# Tuning a minibinder against a SocA-like Panacea domain

The starting design is a 63-residue minibinder that lays two helices across its target, an antitoxin SocA-like Panacea domain-containing protein.

Target sequence: MKNSPTPRHRQEVALCILFDELEHPLRGRTYIQKLLFLFQQEVEAEFFYYVAGDYGPFSEKLYEVLEYCVEYDYVTEREMKNEDGIVRYEYEAGPAIEDVFGHGDHADLRAAARTVIEEYPAHDLQNLIEAVYSEYPKYARNSVY

Starting binder: GRFVGLTPEERFEPLKAVIREAFAEAARQKAANPGLTLEEVDDLVDKMVHDHNQEDRAEREAQ

A model of the two together, with the target as the first chain:
């Protein structure tokens, strides 16, 4: 498969639109995976190739794209500790995020992102995964949860 | 995104291996301790991927 700047750029735009529309950080990469999957379904586009993983829809490529966004300050990764002292990672729009969008406002993508964010406002990973399984049961077929 | 010193495929393959190992390790820990929550399992996977990414970035910057 040929990698071109347009497909990678579209992946970066999709991920960054989601973060730019959020009003709070996201905790953990699995939450990002599920929210982005739902966003992708809302726009009916295939920014990322998803398979039915152990915890529902999963894309390995998202890990790569997220790391690039962190490296270039499009997304900020913060190390946090929970009340038990366990290290966790939170993600939010970074100081360079506007560089991803170029001159476009991406209005249709932003509207779709807000729709998904408002429909799934809970930060509870379990509730998010259960909602995904209810709406997209073919992605639950390999679930260990 | 941009790659420094490596092709996209060369950078992505080691990350894919770490992701697979992280989920395999999470499965082993869940089996040994069924009381682990989904969030605790996710924290484990995140830490393993984060540690790889930090090591990878440090190695690239040292070259």
């Amino acid at each position: 498969m040929k990698n071109s700047p347009t497909p990678r750029h579209r992946q970066e735009v999709a991920l960054c639109i989601l973060f730019d529309e959020l009003e709070h950080p996201l905790r953990g990469r699995t939450y990002i995976q599920k929210l982005l999957f739902l966003f992708q379904q809302e726009v009916e586009a295939e920014f990322f190739y998803y398979v039915a993983g152990d915890y529902g829809p999963f894309s390995e490529k998202l890990y790569e794209v997220l790391e690039y966004c962190v490296e270039y300050d499009y997304v900020t990764e913060r190390e946090m500790k929970n009340e038990d002292g366990i290290v966790r990672y939170e993600y939010e729009a970074g100081p360079a995020i506007e560089d991803v969008f170029g001159h476009g406002d991406h209005a249709d993508l932003r509207a779709a992102a807000r729709t998904v964010i408002e429909e799934y406002p809970a930060h509870d990973l379990q509730n998010l995964i259960e909602a995904v399984y209810s709406e997209y049961p073919k992605y639950a077929r390999n679930s260990v949860y | 995104g941009r790659f420094v010193g490596l092709t996209p495929e060369e950078r992505f393959e080691p990350l894919k291996a770490v992701i697979r190992e992280a989920f395999a390790e999470a499965a082993r820990q869940k089996a040994a301790n069924p009381g682990l929550t989904l969030e605790e399992v996710d924290d484990l996977v995140d830490k393993m991927v984060h540690d790889h990414n930090q090591e990878d970035r440090a190695e690239r910057e040292a070259q």

The binder's first helix rests Phe12, Leu15, Ile19 and Phe23 on a target surface running from Tyr55 to Glu64. Its second helix brings aspartates to the target's Arg27, Arg29 and Arg88, then arginines to the target's Glu67 and Glu71.

All structures here are computer models, and every effect on binding is predicted by scoring them, not measured. Each variant is built on and compared with the incumbent, the best design so far. Replacements always refer to the binder.

## 1. What does p.Leu38Gly do?

Leu38, in the binder's second helix, nestles among target Tyr55, Leu125, Ile129 and Tyr145.

Result: The variant scores below the incumbent. Glycine makes no lasting contact, probably leaving this hydrophobic patch unfilled.

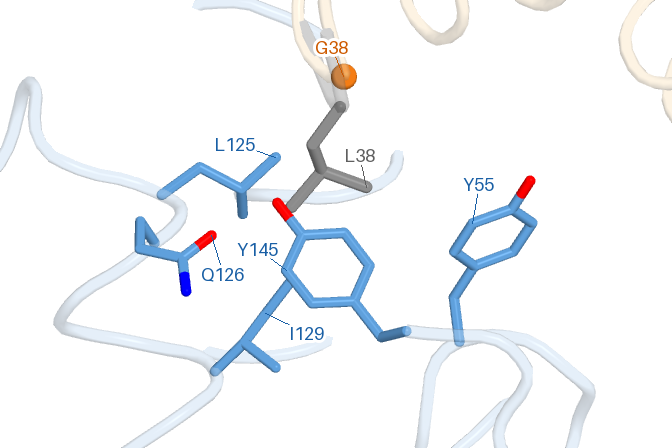
p.Leu38Gly beside target Tyr55, Leu125, Ile129 and Tyr145, with the old side chain gray, the new residue orange and target residues blue. In every panel, a dashed line is a polar contact in that particular model; the description keeps to bonds found in a majority of the models.

## 2. How does p.Arg57Met fare?

Farther along that helix, binder Arg57 forms a salt bridge with target Glu67.

Result: It scores far below the incumbent. Methionine finds no steady partner, and binder Arg60 loses its bridge to target Glu71. A new hydrogen bond from binder Glu39 to the backbone of target Leu125 apparently cannot offset the lost charge pairing.

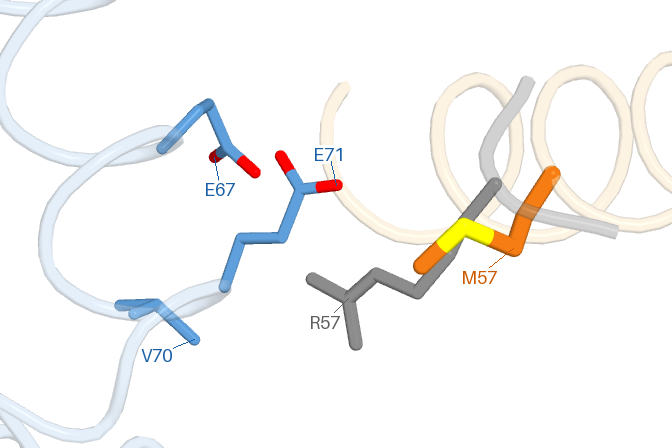
p.Arg57Met near target Glu67, Val70 and Glu71.

## 3. What about p.Arg57Gln?

The same arginine, paired with target Glu67, becomes a polar but neutral glutamine.

Result: This too scores far below the incumbent. Gln57 holds no regular contact, though binder Glu9 gains a salt bridge to target Lys61. Both replacements suggest that positive charge matters here.

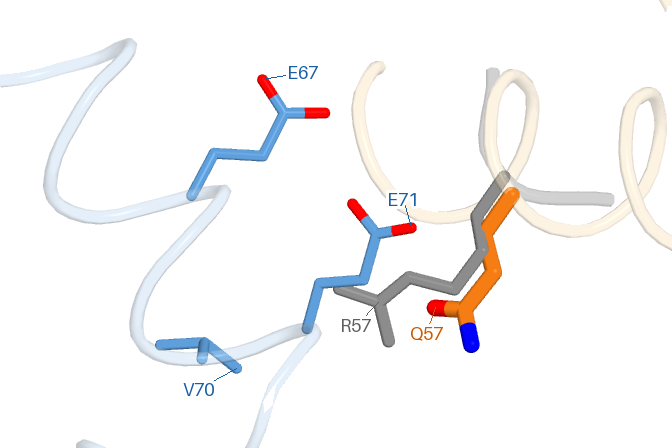
p.Arg57Gln with target Glu67, Val70 and Glu71.

## 4. What follows from p.Lys16Glu?

Lys16, in the binder's first helix, lies against target Glu60.

Result: The score falls below the incumbent's. Glu16 still touches Glu60, but now like charges meet, and binder Arg20 loses its bridge to that residue. Repulsion is the likely cost.

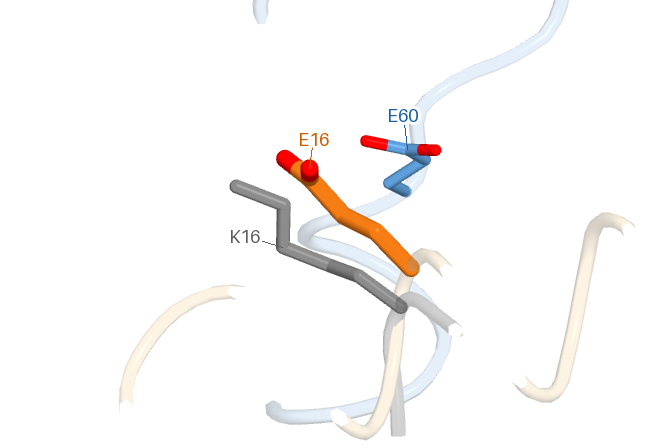
p.Lys16Glu next to target Glu60.

## 5. How does p.Glu39Pro compare?

Glu39, early in the binder's second helix, leans on target Arg27.

Result: The two designs score about level, so the incumbent stays. Proline only grazes Arg27, and binder Val41 leaves target Tyr55. Helices often tolerate proline near their start, which may apply here.

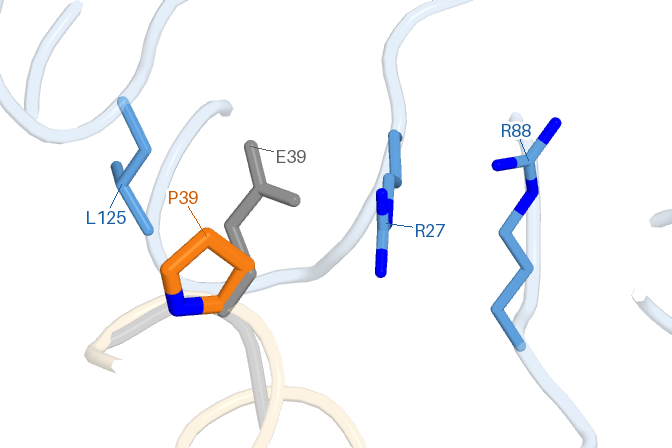
p.Glu39Pro near target Arg27, Arg88 and Leu125.

## 6. What does p.Arg11Leu do?

Arg11, in the binder's first helix, makes a salt bridge with target Glu71.

Result: The variant lands below the incumbent. Leucine keeps no contact with the target, plausibly because it offers this acidic surface no complementary charge.

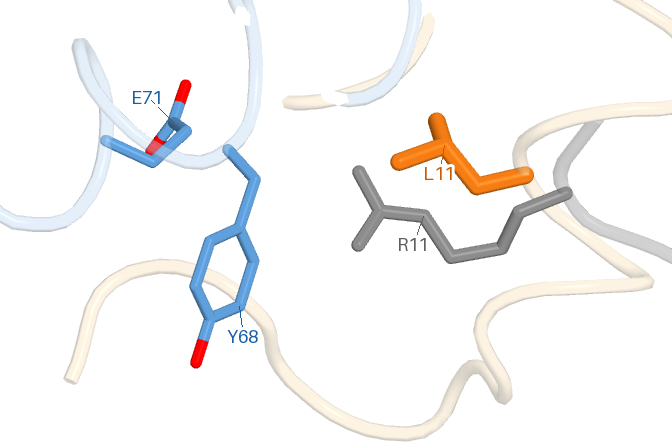
p.Arg11Leu beside target Tyr68 and Glu71.

## 7. What about p.Arg11Val?

This time the arginine bridging to target Glu71 becomes a small, branched valine.

Result: It also scores below the incumbent. Val11 has no stable partner, although binder Lys47 now meets target Tyr89. Losing the positive charge may explain both outcomes.

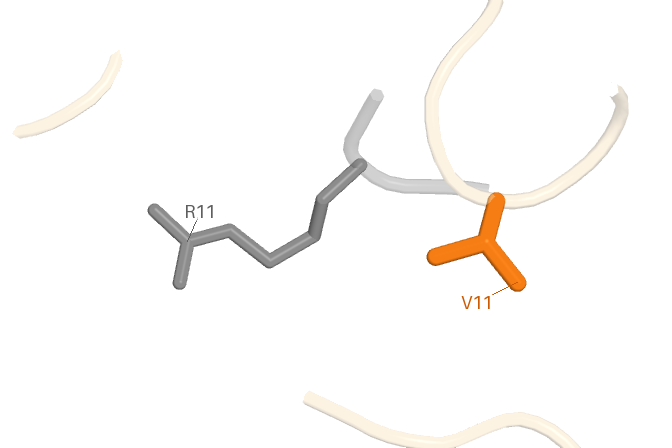
p.Arg11Val, with the old binder laid onto the new pose and no target residue close enough to draw.

## 8. How does p.Arg2Trp fare?

Arg2, in the binder's opening loop, just brushes target Tyr72.

Result: The score is essentially unchanged, and the incumbent remains. Tryptophan settles on nothing, suggesting that this position contributes little.

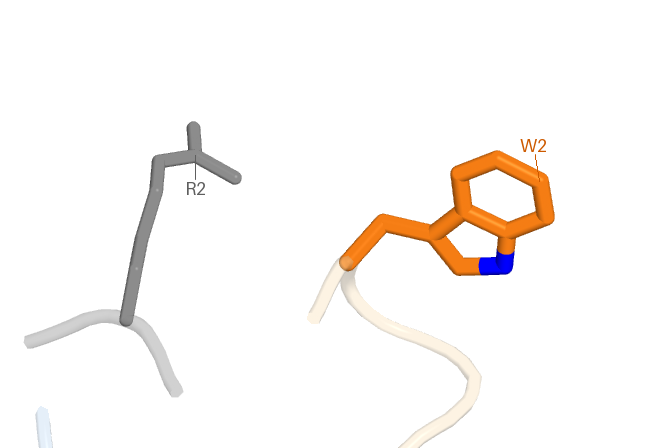
p.Arg2Trp, with the old binder overlaid on the new pose and no target residue near enough to show.

## 9. What happens with p.Asp46Met?

Asp46, midway along the binder's second helix, sits against target Gly28 and Arg29. It holds Arg29 through a salt bridge and hydrogen bonds involving the backbone.

Result: The variant drops far below the incumbent. Methionine touches target Arg29, Tyr63 and Tyr89, but the polar bonds vanish, and binder Asp42 and Val49 also lose some packing. Greasy contact seems a poor substitute for that network.

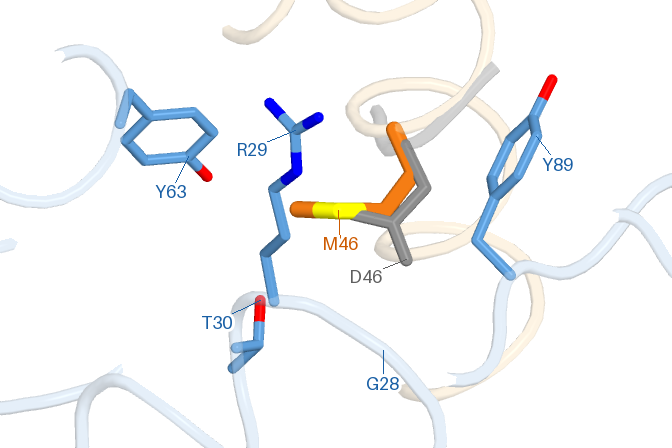
p.Asp46Met among target Gly28, Arg29, Tyr63 and Tyr89.

## 10. What does p.Glu39Asp do?

Binder Glu39, resting on target Arg27, is shortened by one carbon while keeping its charge.

Result: It scores above the incumbent and takes its place. Asp39 hydrogen-bonds to target His123, while binder Asp42 loses touch with target Leu125. The shorter acid may suit this particular arrangement of neighbors.

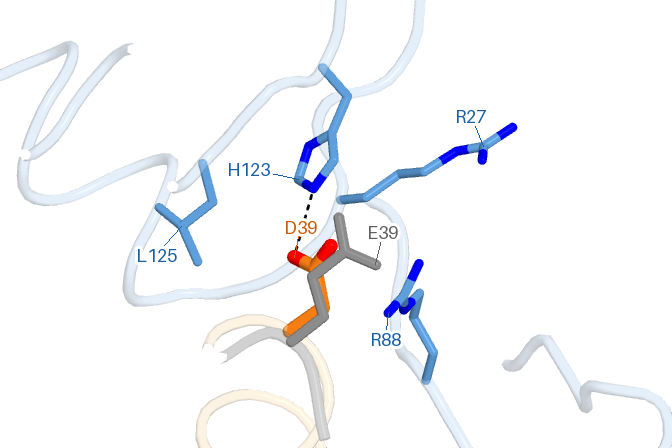
p.Glu39Asp with target Arg27, Arg88, His123 and Leu125.

## 11. How does p.Asp43Ala compare?

Binder Asp43, a turn farther on, originally bridges to target Arg27 and Arg88, but in the incumbent simply lies against Arg88.

Result: The variant scores above the incumbent and is carried forward. Alanine still touches Arg88, which now also meets binder Asp42 and forms a salt bridge with binder Asp39. Asp39 switches its hydrogen bond from target His123 to Asn82, and binder Phe12 slips off target Glu60 and Lys61. A small side chain may let Arg88 settle among the neighboring acids.

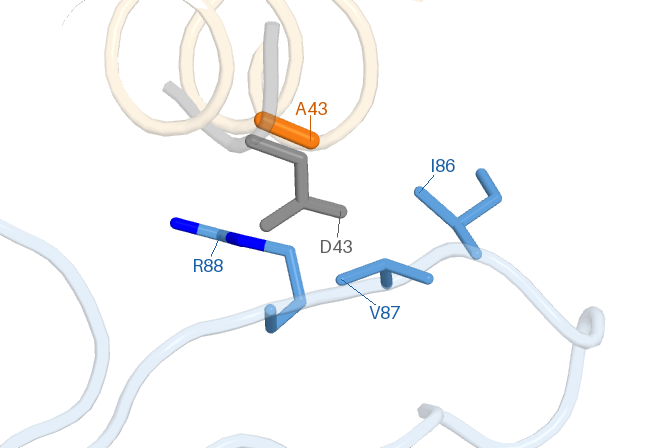
p.Asp43Ala beside target Ile86, Val87 and Arg88.

## 12. What follows from p.Asn53Ala?

Asn53, in the binder's second helix, touches target Glu67 and hydrogen-bonds to it.

Result: This one scores below the incumbent. Alanine keeps the contact but loses the hydrogen bond, the probable cause, even though binder Ile19 gains contact with target Phe58.

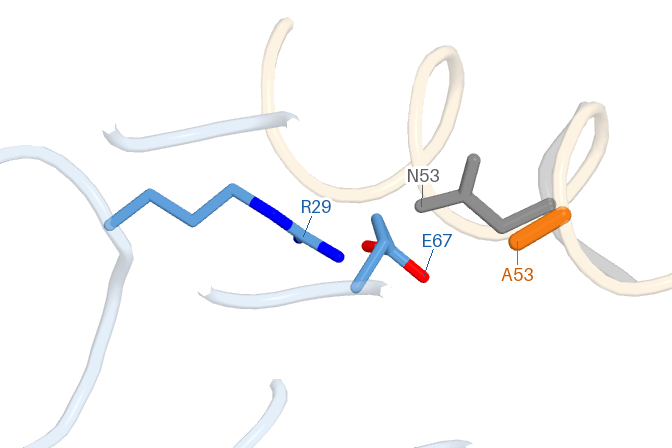
p.Asn53Ala near target Arg29 and Glu67.

## 13. What happens with p.Asp42Tyr?

Binder Asp42, in the same helix, hydrogen-bonds to target Thr30, bridges to Arg88 and, in this incumbent, touches Leu125.

Result: The replacement scores below the incumbent. Tyrosine lies against target Thr30, Tyr55 and Leu125 without those polar bonds. Binder Asp39 loses target Asn82, while binder Ala43 and Asp46 lose their links to Arg88. The bulky, neutral ring appears to disrupt the whole cluster.

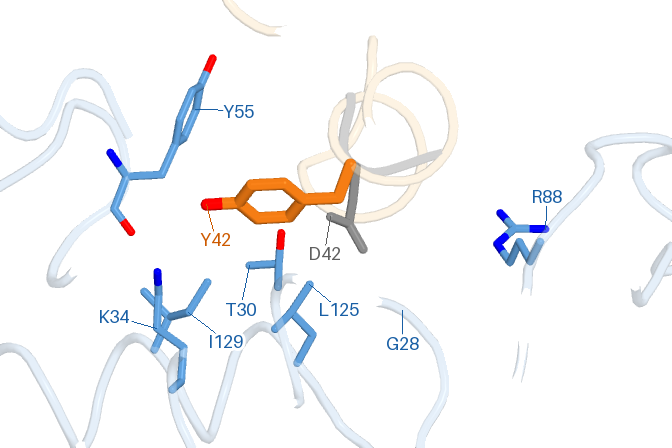
p.Asp42Tyr among target Thr30, Tyr55, Arg88 and Leu125.

## 14. How does p.Pro14Leu fare?

Pro14, in the binder's first helix, has no consistent contact with the target.

Result: Scoring above the incumbent, the variant replaces it. Leucine makes no steady contact either, but binder Phe12 regains target Glu60 and Lys61, and binder Ile19 regains target Phe58. Binder Arg11 loses its bridge to target Glu71. The benefit is presumably indirect: removing proline may help the helix form and seat itself.

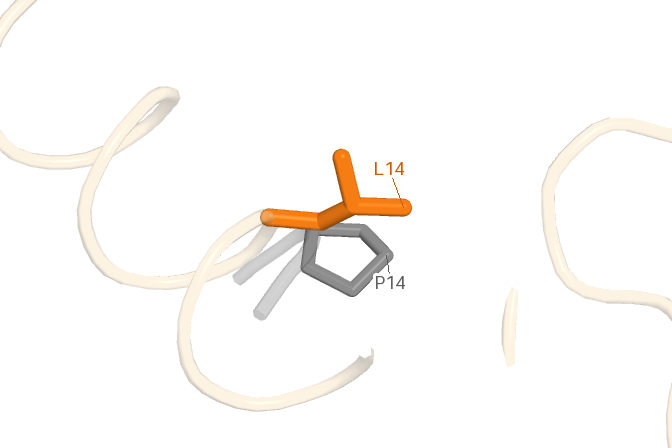
p.Pro14Leu, with no target residue close enough to draw.

## 15. What does p.Asp39Glu do?

Binder Asp39, now bonded to target Asn82 and Arg88, returns to glutamate.

Result: It scores about even with the incumbent, so Asp39 stays. Glutamate keeps both bonds and also rests against Arg88. Aspartate's earlier advantage seems to depend on its surroundings.

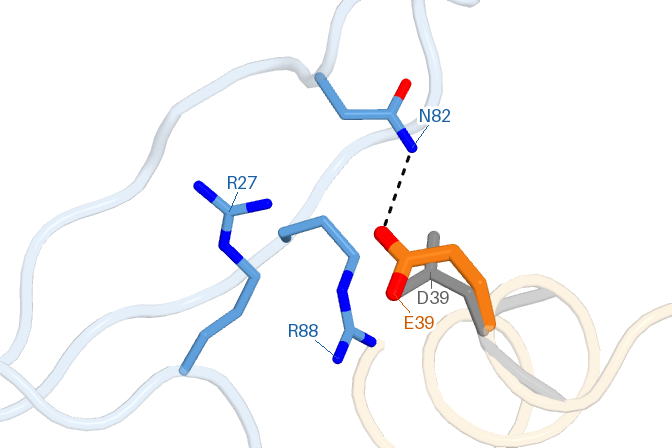
p.Asp39Glu with target Arg27, Asn82 and Arg88.

## 16. How does p.Arg20His compare?

Arg20, in the binder's first helix, now only skims target Glu60.

Result: The score barely moves, and the incumbent is kept. Histidine hydrogen-bonds to Glu60, and the contacts do not explain why this brings no gain.

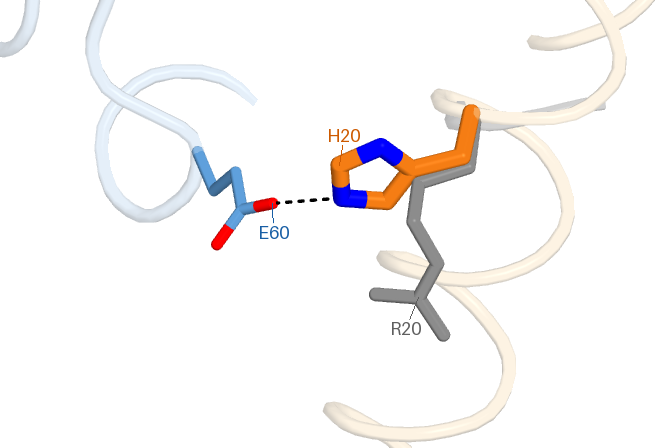
p.Arg20His next to target Glu60.

## The best design

The best design carries p.Pro14Leu + p.Glu39Asp + p.Asp43Ala. It scores far above the start, and its interface is predicted with confidence.

Final binder: GRFVGLTPEERFELLKAVIREAFAEAARQKAANPGLTLDEVDALVDKMVHDHNQEDRAEREAQ

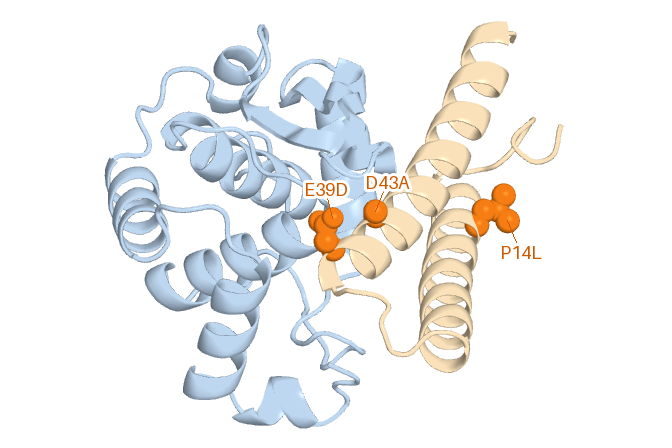
The final complex, with the target pale blue, the binder pale orange and the side chains that differ from the start as orange spheres.

## What this target wants

The predictions favor a second helix that matches the target's charges. Binder acids at 39, 42 and 46 gather around target Arg88, with Asp46 also gripping target Arg29 and a small alanine at 43 between them. Farther along, binder His50 and Asn53 hydrogen-bond to target Glu77 and Glu67, respectively. Binder arginines at 57 and 60 face target Glu71. Arginine is also preferred to leucine or valine at binder position 11, although its salt bridge is absent from the final model.

Hydrophobic side chains complete the modelled interface. Binder Leu38 fills the patch around target Tyr55 and Leu125, while binder Phe12, Leu15, Ile19 and Phe23 seat the first helix, with leucine favored over proline at 14.

The predictions argue against stripping the side chain from binder position 38, neutralizing 57, removing the hydrogen bond at 53, placing an acid at 16, or trading the aspartates at 42 and 46 for bulky neutral residues.